Reading a minibinder against a DnaB-like helicase N-terminal domain

The target is the DnaB-like helicase N-terminal domain-containing protein from Phytoplasma.

Target sequence: MIEAERALLGVVLLNPKIISSVFNEITETDFYSPHHKNIFKAMKILHQNNKEIDYSSVSAILENEKLLKQIGGI

Starting binder, the first incumbent: MDELAKAFGAEEIKSFYIKYLKATGGKFDYDEFTKEYMKAALKQLKKLEKKGKNPKFSKKAVKLLEKLLKKD

Here is the predicted structure of the unmutated complex.
Amino acid sequence: MIEAERALLGVVLLNPKIISSVFNEITETDFYSPHHKNIFKAMKILHQNNKEIDYSSVSAILENEKLLKQIGGI
Amino acid sequence: MDELAKAFGAEEIKSFYIKYLKATGGKFDYDEFTKEYMKAALKQLKKLEKKGKNPKFSKKAVKLLEKLLKKD
């Protein structure tokens, strides 16, 4: 199940310029893995804000969401 | 292994990178490497689609990658 999702996410990480084409075909609901859904949503946030999609930027978004949940959304 | 790195297929990318360097005699071109990785990912996705594990996702991903690789 997750092997296909990993393959696509890896391609996007190496080729972030394709992200607009990816969003035309695939949405976060297409992913089986909740973790991969969150990663894909993080990529969408970066793209919408004209930011580069890379490992550290995705990681930062995911960590920020984790911290917000821990402190109750402040 | 970091779960985020695992989700991006870091082990698969590393394996492919080593294979790529052996084939090119140590020469690395990022645009060529990423195109070759995309071709390998397309092959894997076609196999996974045929195995019937998450075929809707694999079919969408195959369609996307074929379009990106077949630009004229």

Every structure and every binding effect discussed here is a computed estimate, not a measurement, and would need experiments to confirm it.

Tell me what p.Leu4Ala, p.Leu48Met and p.Phe57Trp together do to predicted affinity for the target. On the binder's helix 1, Leu4 lies against the target's Ile39, Tyr55, Val58 and Ser59. Leu48, on helix 3, covers Glu3 and Ala4, and Phe57, on helix 4, covers Ala4, Glu5, Leu8, Asp30 and Phe31. The mutant lowers it, by a large predicted margin, and the incumbent stays. The model settles on no reliable pose, so there are no new contacts to read. Alanine's small size at position 4 may be part of the trouble.

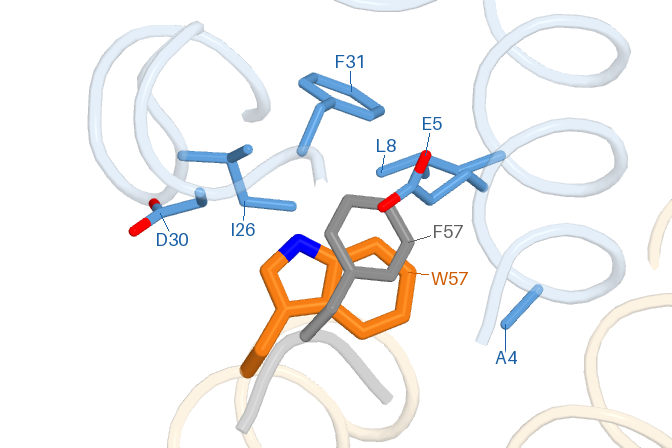
Close-up of p.Phe57Trp with the target's Ala4, Glu5, Leu8, Ile26, Asp30 and Phe31; the old side chain is gray, the new one orange and the target's residues blue. Throughout, dashed lines are the polar contacts of just the one model drawn; the description keeps to bonds found in a majority of the models.

Could p.Ala5Gln, p.Ile13Met, p.Phe57Asn and p.Leu65Ile give the binder a tighter predicted hold? Ala5 touches the target's Tyr55, Ile13 touches Leu14, Leu65 only grazes Val11, and Phe57 has the broad contact just described. No, a much looser hold is predicted, and the incumbent stays. Again the modelled pose is too uncertain to interpret. One plausible reason is that polar asparagine is a poor substitute for a large aromatic ring.

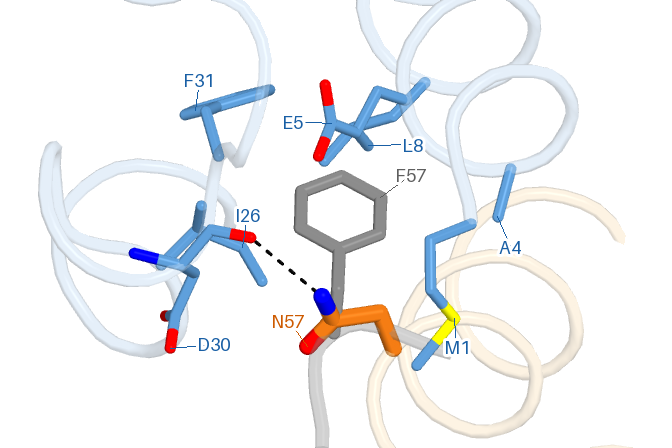
Close-up of p.Phe57Asn with the target's Met1, Ala4, Glu5, Leu8, Ile26, Asp30 and Phe31.

In a hypothetical where the incumbent acquires p.Ala7Met, p.Leu45Asn, p.Lys60Met and p.Leu64Ser, which direction would binding move? Ala7 skims the target's Arg6, Leu9, His35, His36 and Ile39. Leu45 sits on Ala4 and Ala7, Lys60 forms a salt bridge with Asp30, and Leu64 lies over Ser21, Val22 and Glu25. Sharply downward, by prediction, so this mutant is dropped. No dependable pose emerges. Methionine cannot pair with Asp30's charge, which may contribute.

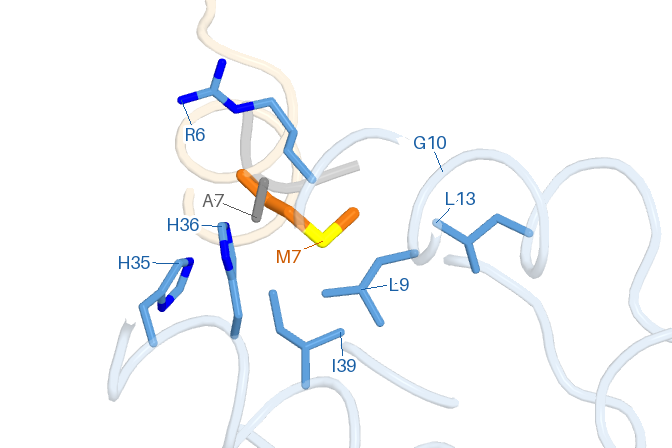
Close-up of p.Ala7Met with the target's Arg6, Leu9, Gly10, Leu13, His35, His36 and Ile39.

Do p.Leu4Glu, p.Lys6Glu, p.Phe57Leu and p.Lys60Asn improve complementarity at the interface? Leu4, Phe57 and Lys60 have the partners already named, and Lys6 merely brushes the target's Arg6. No, predicted binding worsens greatly, and the incumbent stays. Glu4 now only grazes Tyr55. Leu57 keeps Glu5, Asp30 and Phe31 and adds Ile26, but loses Ala4 and Leu8. Asn60 hydrogen-bonds to the backbone of Glu25, without the salt bridge to Asp30. A charged side chain at position 4, where leucine met a largely greasy surface, is a likely burden.

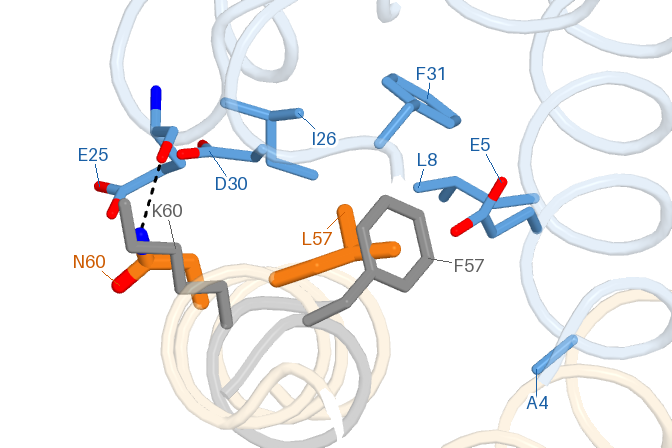
Close-up of p.Phe57Leu and p.Lys60Asn with the target's Ala4, Glu5, Leu8, Glu25, Ile26, Asp30 and Phe31.

Tell me what p.Phe33Met, p.Lys60Arg and p.Leu68Val do to predicted affinity. Phe33, on helix 3, rests on the target's Leu14; Lys60 pairs with Asp30; Leu68, near the end of helix 4, rests on Ile18. They lower it, again by a lot, and the incumbent stays. Yet Met33 still meets Leu14, Val68 still meets Ile18, and Arg60 keeps its salt bridge while adding a hydrogen bond to Glu25's backbone. These contacts do not explain so large a predicted loss.

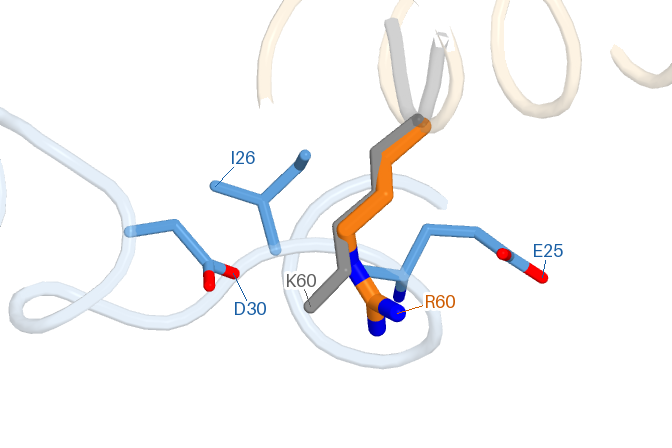
Close-up of p.Lys60Arg with the target's Glu25, Ile26 and Asp30.

Could p.Glu12Arg, p.Thr34Ala and p.Gln44Phe give a tighter predicted hold? Glu12, on helix 2, has a salt bridge with the target's Arg6. Thr34 touches Leu14 and Asn15 and hydrogen-bonds to Asn15, while Gln44 scarcely reaches Glu3 and Ala7. Yes, a tighter hold is predicted, and this mutant becomes the incumbent with all three substitutions. Arg12 now pairs with Glu3, Ala34 keeps Leu14 and a backbone hydrogen bond to Asn15, and Phe44 lies firmly on Glu3 and Ala7. Phenylalanine's larger surface may help, though the three changes cannot be separated.

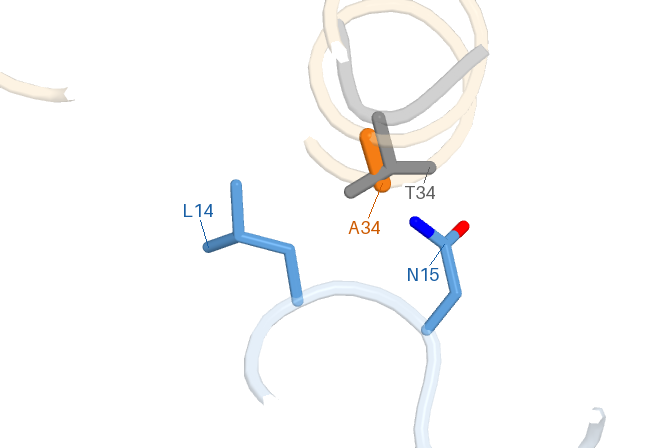
Close-up of p.Thr34Ala with the target's Leu14 and Asn15.

In a hypothetical where the new incumbent acquires p.Glu3Pro, p.Phe8Ser, p.Ala34Leu and p.Phe44Tyr, which direction would binding move? Glu3 grazes the target's His35. Phe8, on helix 1, fills a pocket of Leu9, Leu13, Ile39, Met43, Tyr55 and Val58. Ala34 and Phe44 have the contacts just gained. Downward, by prediction, and the incumbent stays. Ser8 keeps only passing contacts with Arg6, Leu9, Gly10 and Leu13; Pro3 still grazes His35, Leu34 covers Leu14 and Asn15, and Tyr44 retains only Ala7. Serine is probably too small and polar for Phe8's greasy surroundings.

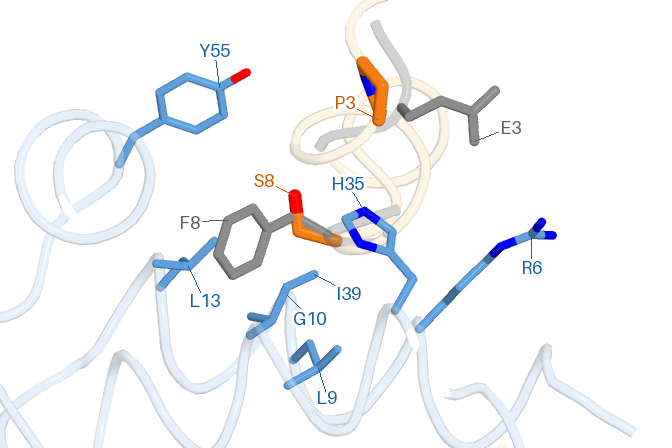
Close-up of p.Phe8Ser and p.Glu3Pro with the target's Arg6, Leu9, Gly10, Leu13, His35, Ile39 and Tyr55.

Do p.Lys35Glu, p.Phe57Gln, p.Lys60Arg and p.Leu68Ser improve complementarity? Lys35 brushes the target's Asn15; Phe57, Lys60 and Leu68 keep their familiar partners. No, predicted binding worsens greatly, and the incumbent stays. Gln57 is left with a hydrogen bond to the backbone of Asp30, and Ser68 only skims Ile18 and Ser21. Glu35 still brushes Asn15, and Arg60 still pairs with Asp30. The likeliest cost is the loss of greasy surface at 57 and 68.

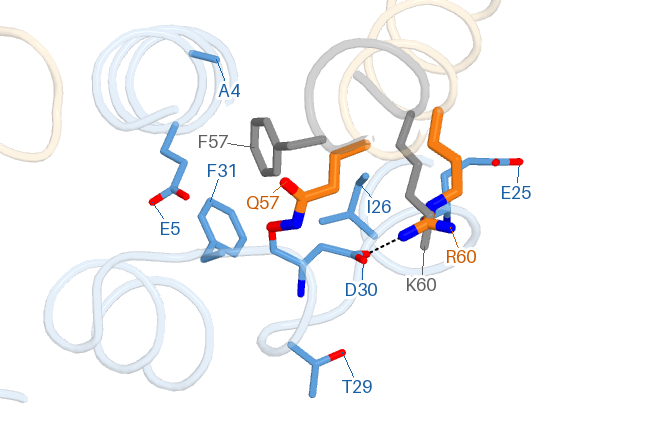
Close-up of p.Phe57Gln and p.Lys60Arg with the target's Ala4, Glu5, Glu25, Ile26, Thr29, Asp30 and Phe31.

Tell me what p.Leu4Gln, p.Ala5Gly, p.Phe57Tyr and p.Lys63Val do to predicted affinity. In this incumbent Leu4 covers the target's Ile39, Tyr55 and Ser59, Ala5 lightly touches Tyr55, and Lys63, on helix 4, has a salt bridge with Glu25. They lower it substantially, and the incumbent stays. Tyr57 keeps every partner of Phe57, and Gln4 gains Leu62 and a hydrogen bond to Ser59 while losing Ile39. Gly5 still lightly touches Tyr55, but Val63 has no lasting contact. Losing the charge opposite Glu25 is a reasonable suspect.

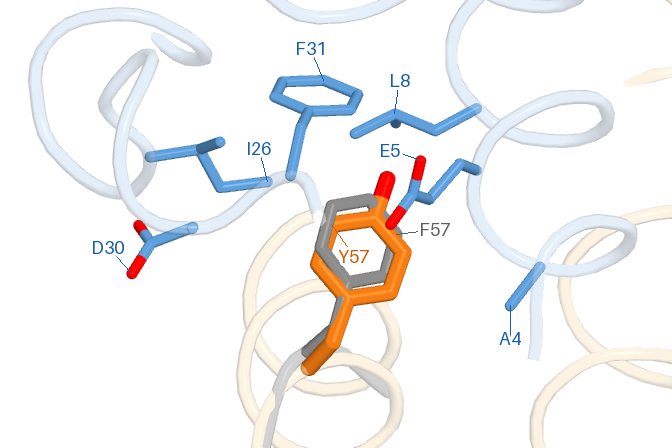
Close-up of p.Phe57Tyr with the target's Ala4, Glu5, Leu8, Ile26, Asp30 and Phe31.

Could p.Asp2Glu, p.Glu3Thr, p.Asn54Asp and p.Leu68Ile tighten the predicted hold? Asp2, in the opening loop, hydrogen-bonds to the target's Tyr55, and Glu3 grazes His35. Asn54, in the loop before helix 4, touches Met1 and hydrogen-bonds to its backbone; Leu68 rests on Ile18. Yes, a tighter hold is predicted, and all four substitutions enter the incumbent. Glu2 forms a salt bridge with Arg6 and hydrogen bonds with His35 and His36. Ile68 adds Ser21 to Ile18, Thr3 still grazes His35, and Asp54 only skims Met1 and Ala4. The opposite charges of Glu2 and Arg6 may help, but no single change can claim the gain.

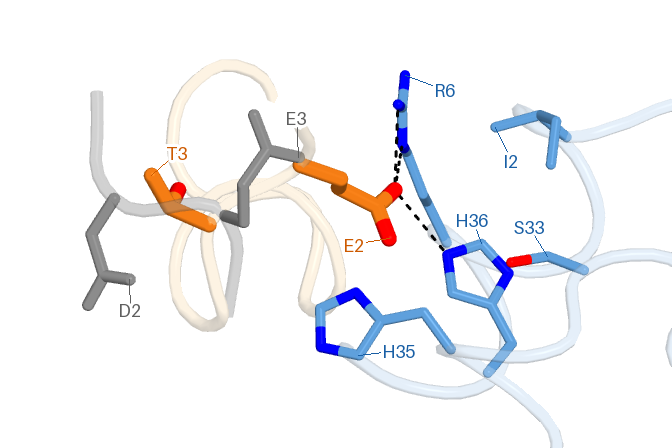
Close-up of p.Asp2Glu and p.Glu3Thr with the target's Ile2, Arg6, Ser33, His35 and His36, the old binder laid onto the new pose.

In a hypothetical where the incumbent acquires p.Leu4Trp, p.Asp54Thr and p.Lys67Ala, which direction would binding move? Leu4 still covers the target's Ile39, Tyr55 and Ser59, Asp54 skims Met1 and Ala4, and Lys67, on helix 4, comes near Glu25. Far downward, by prediction, and the incumbent stays. Trp4 keeps Leu4's partners and adds Leu62, and Thr54 rests on Met1. Ala67 touches nothing steadily, and Glu2 loses its hydrogen bond to His35. Tryptophan's bulk may disturb its surroundings, but the contacts alone leave the size of the drop unexplained.

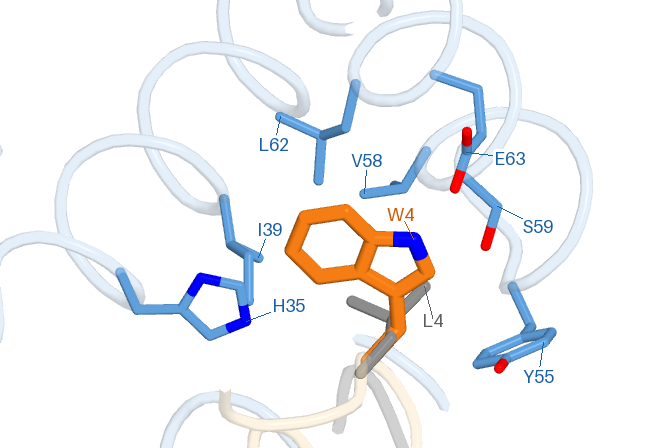
Close-up of p.Leu4Trp with the target's His35, Ile39, Tyr55, Val58, Ser59, Leu62 and Glu63.

Do p.Ile13Gln, p.Met38Ala and p.Ile68Tyr improve complementarity? Ile13 lies on the target's Leu14, Met38, on helix 3, on Val11 and Asn15, and Ile68 on Ile18 and Ser21. No, predicted binding worsens, and the incumbent stays. Gln13 still meets Leu14, while Ala38 keeps only Val11. Tyr68 contacts Asn15, Lys17 and Ile18, with a hydrogen bond to Asn15, but leaves Ser21. Alanine's short side chain probably fills less space than methionine's.

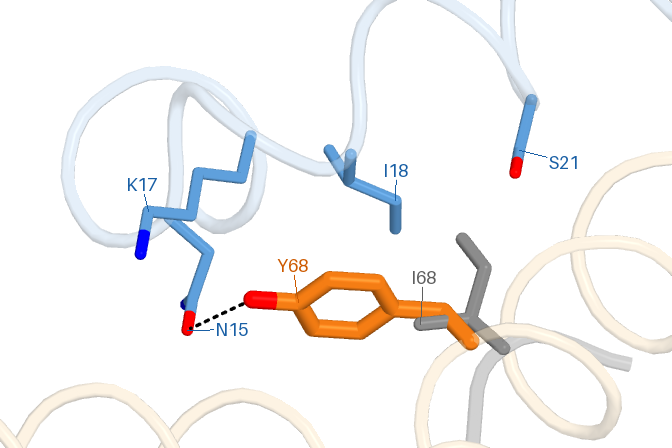
Close-up of p.Ile68Tyr with the target's Asn15, Lys17, Ile18 and Ser21.

Tell me what p.Leu4Arg, p.Ala5Met and p.Phe44Tyr do to predicted affinity. Leu4's partners are unchanged, Ala5 makes a backbone hydrogen bond to the target's Tyr55, and Phe44 covers Glu3 and Ala7. They lower it markedly, and the incumbent stays. Arg4 finds no steady partner, although Met5 reaches Tyr55, Val58 and Leu62 and Tyr44 keeps both of Phe44's contacts. Glu2 also loses its salt bridge with Arg6. Arginine's charge is probably ill suited to the greasy patch Leu4 occupied.

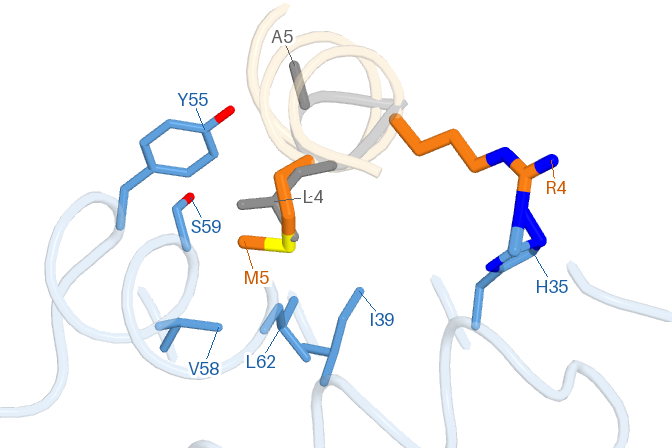
Close-up of p.Leu4Arg and p.Ala5Met with the target's His35, Ile39, Tyr55, Val58, Ser59 and Leu62.

Could p.Ala5Thr, p.Phe8Lys, p.Leu45Phe and p.Lys63Met give a tighter predicted hold? Ala5, Phe8 and Lys63 have the contacts already described, and Leu45 rests on the target's Ala4. No, a far looser hold is predicted, and the incumbent stays. Thr5, Lys8 and Met63 all lack steady contacts, while Phe45 covers Ala4, Ala7 and Leu8. Lysine's charge is a likely mismatch for Phe8's greasy pocket.

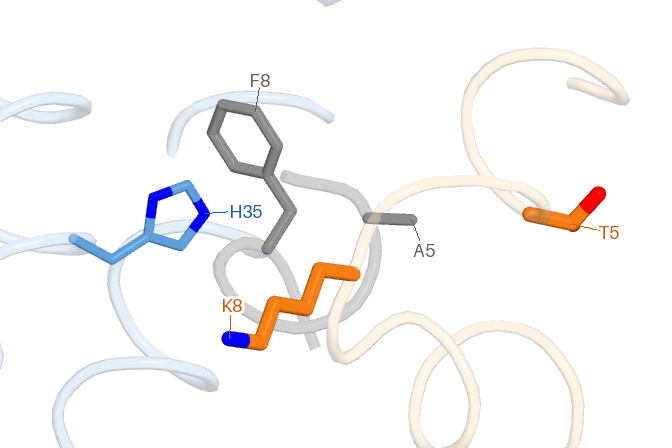
Close-up of p.Phe8Lys and p.Ala5Thr with the target's His35, the old binder laid onto the new pose.

In a hypothetical where the incumbent acquires p.Phe8Leu, p.Tyr37Leu, p.Phe57Ile and p.Lys60Arg, which direction would binding move? Tyr37, on helix 3, rests on the target's Val11 and Leu14; the other three have their usual partners. Steeply downward, by prediction, and the incumbent stays. Leu8 reaches only Leu9 and Leu13, and Leu37 only Leu14. Ile57 keeps Glu5, Leu8, Asp30 and Phe31 and adds Ile26, while Arg60 still pairs with Asp30. Replacing aromatic rings with smaller greasy chains probably leaves less contact surface.

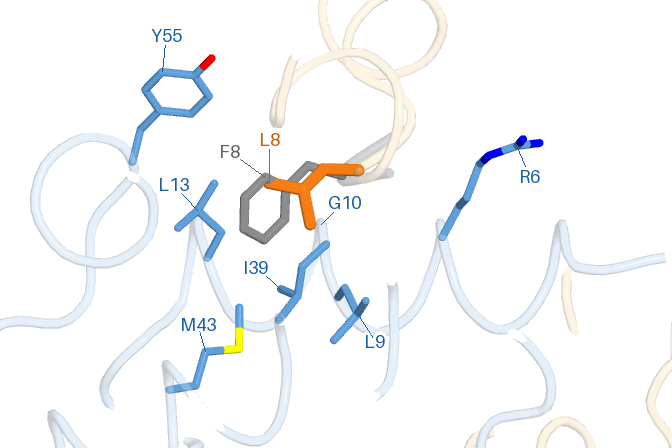
Close-up of p.Phe8Leu with the target's Arg6, Leu9, Gly10, Leu13, Ile39, Met43 and Tyr55.

Do p.Ala5Gly, p.Met38Lys and p.Lys67Arg improve complementarity? Ala5 has its backbone hydrogen bond to the target's Tyr55, Met38 touches Val11 and Asn15, and Lys67 comes near Glu25. No, predicted binding is about unchanged, and the incumbent stays. Gly5 only grazes Tyr55, Lys38 keeps both of Met38's partners, and Arg67 forms a salt bridge with Glu25. Lysine's long chain may be what preserves the contacts at position 38.

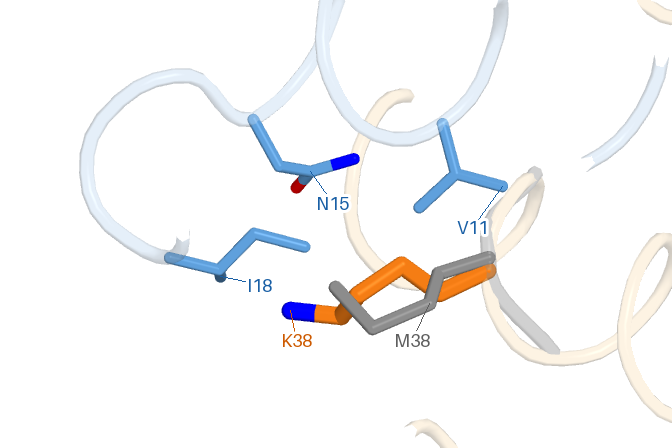
Close-up of p.Met38Lys with the target's Val11, Asn15 and Ile18.

Tell me what p.Phe8Ala, p.Ile13Phe, p.Phe33Lys and p.Lys63Asn do to predicted affinity. Phe8 fills its pocket, Ile13 rests on the target's Leu14, Phe33 now only grazes Leu14, and Lys63 pairs with Glu25. They lower it heavily, and the incumbent stays. Ala8 just grazes Tyr55, Phe13 still covers Leu14, and Lys33 and Asn63 have no steady contact. Alanine is probably too small to replace Phe8.

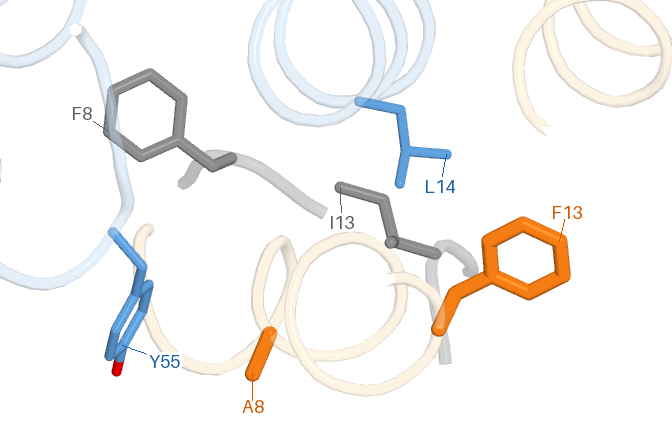
Close-up of p.Phe8Ala and p.Ile13Phe with the target's Leu14 and Tyr55, the old binder laid onto the new pose.

Could p.Glu2Asp, p.Lys6Glu, p.Glu32Asp and p.Ser58Ala give a tighter predicted hold? Glu2 engages the target's Arg6, His35 and His36, Lys6 sits beside the like-charged Arg6, Glu32 touches nothing steadily, and Ser58 grazes Ala4. No, the predicted hold stays similar, and the incumbent stays. Asp2 keeps the salt bridge with Arg6 and the hydrogen bonds to both histidines, and Glu6 makes a backbone hydrogen bond to Arg6. Asp32 and Ala58 have no steady contact. Either acid at position 2 supplies the charge Arg6 can pair with, which may be why little changes.

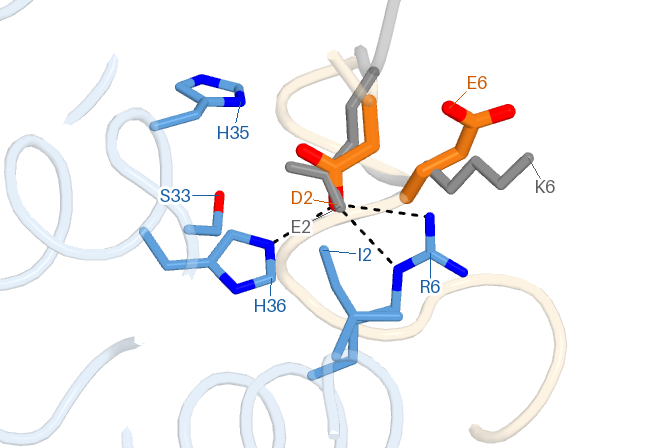
Close-up of p.Glu2Asp and p.Lys6Glu with the target's Ile2, Arg6, Ser33, His35 and His36.

The incumbent left standing is the overall best, predicted to bind far better than the starting design. It carries p.Asp2Glu, p.Glu3Thr, p.Glu12Arg, p.Thr34Ala, p.Gln44Phe, p.Asn54Asp and p.Leu68Ile.

Final binder: METLAKAFGAERIKSFYIKYLKATGGKFDYDEFAKEYMKAALKFLKKLEKKGKDPKFSKKAVKLLEKILKKD

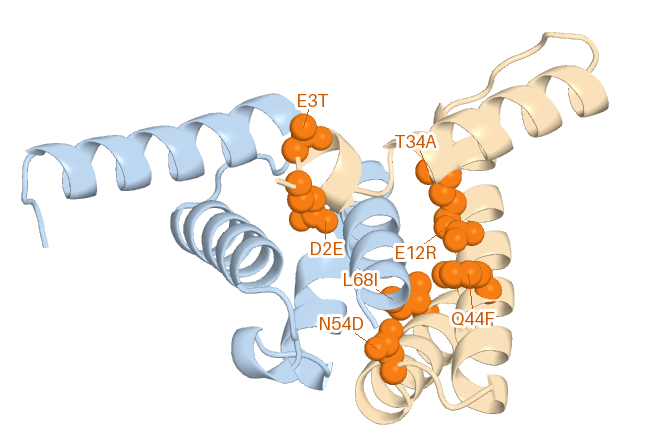
The whole final complex, with the target pale blue, the binder pale orange and the side chains that differ from the start shown as orange spheres.

So what does this target want from a binder? The predictions favor a large aromatic at position 8, set among Leu9, Leu13, Ile39, Met43, Tyr55 and Val58, and phenylalanine at 57, over Ala4, Glu5, Leu8, Asp30 and Phe31. They favor leucine at 4; every mutant altered there fares far worse, whether the newcomer is small, polar, charged or bulky. Lysine at 63 suits Glu25, and lysine at 60 suits Asp30, though mutants with arginine at 60 do poorly even with that salt bridge kept. An acid at 2 suits Arg6, whether glutamate or aspartate.

Some positions look more forgiving. Position 38 seems to accept a long chain, methionine or lysine, and position 5 accepts glycine in a mutant that holds level. Phenylalanine at 44, alanine at 34 and isoleucine at 68 all arrive in mutants predicted to improve.

What to avoid, then, is shrinking or charging the greasy positions 4 and 8, replacing Phe57, or removing the charge at 63. Keep the doubt in view: these substitutions always came in groups, so each lesson is a pattern across mutants, not the proven effect of one residue.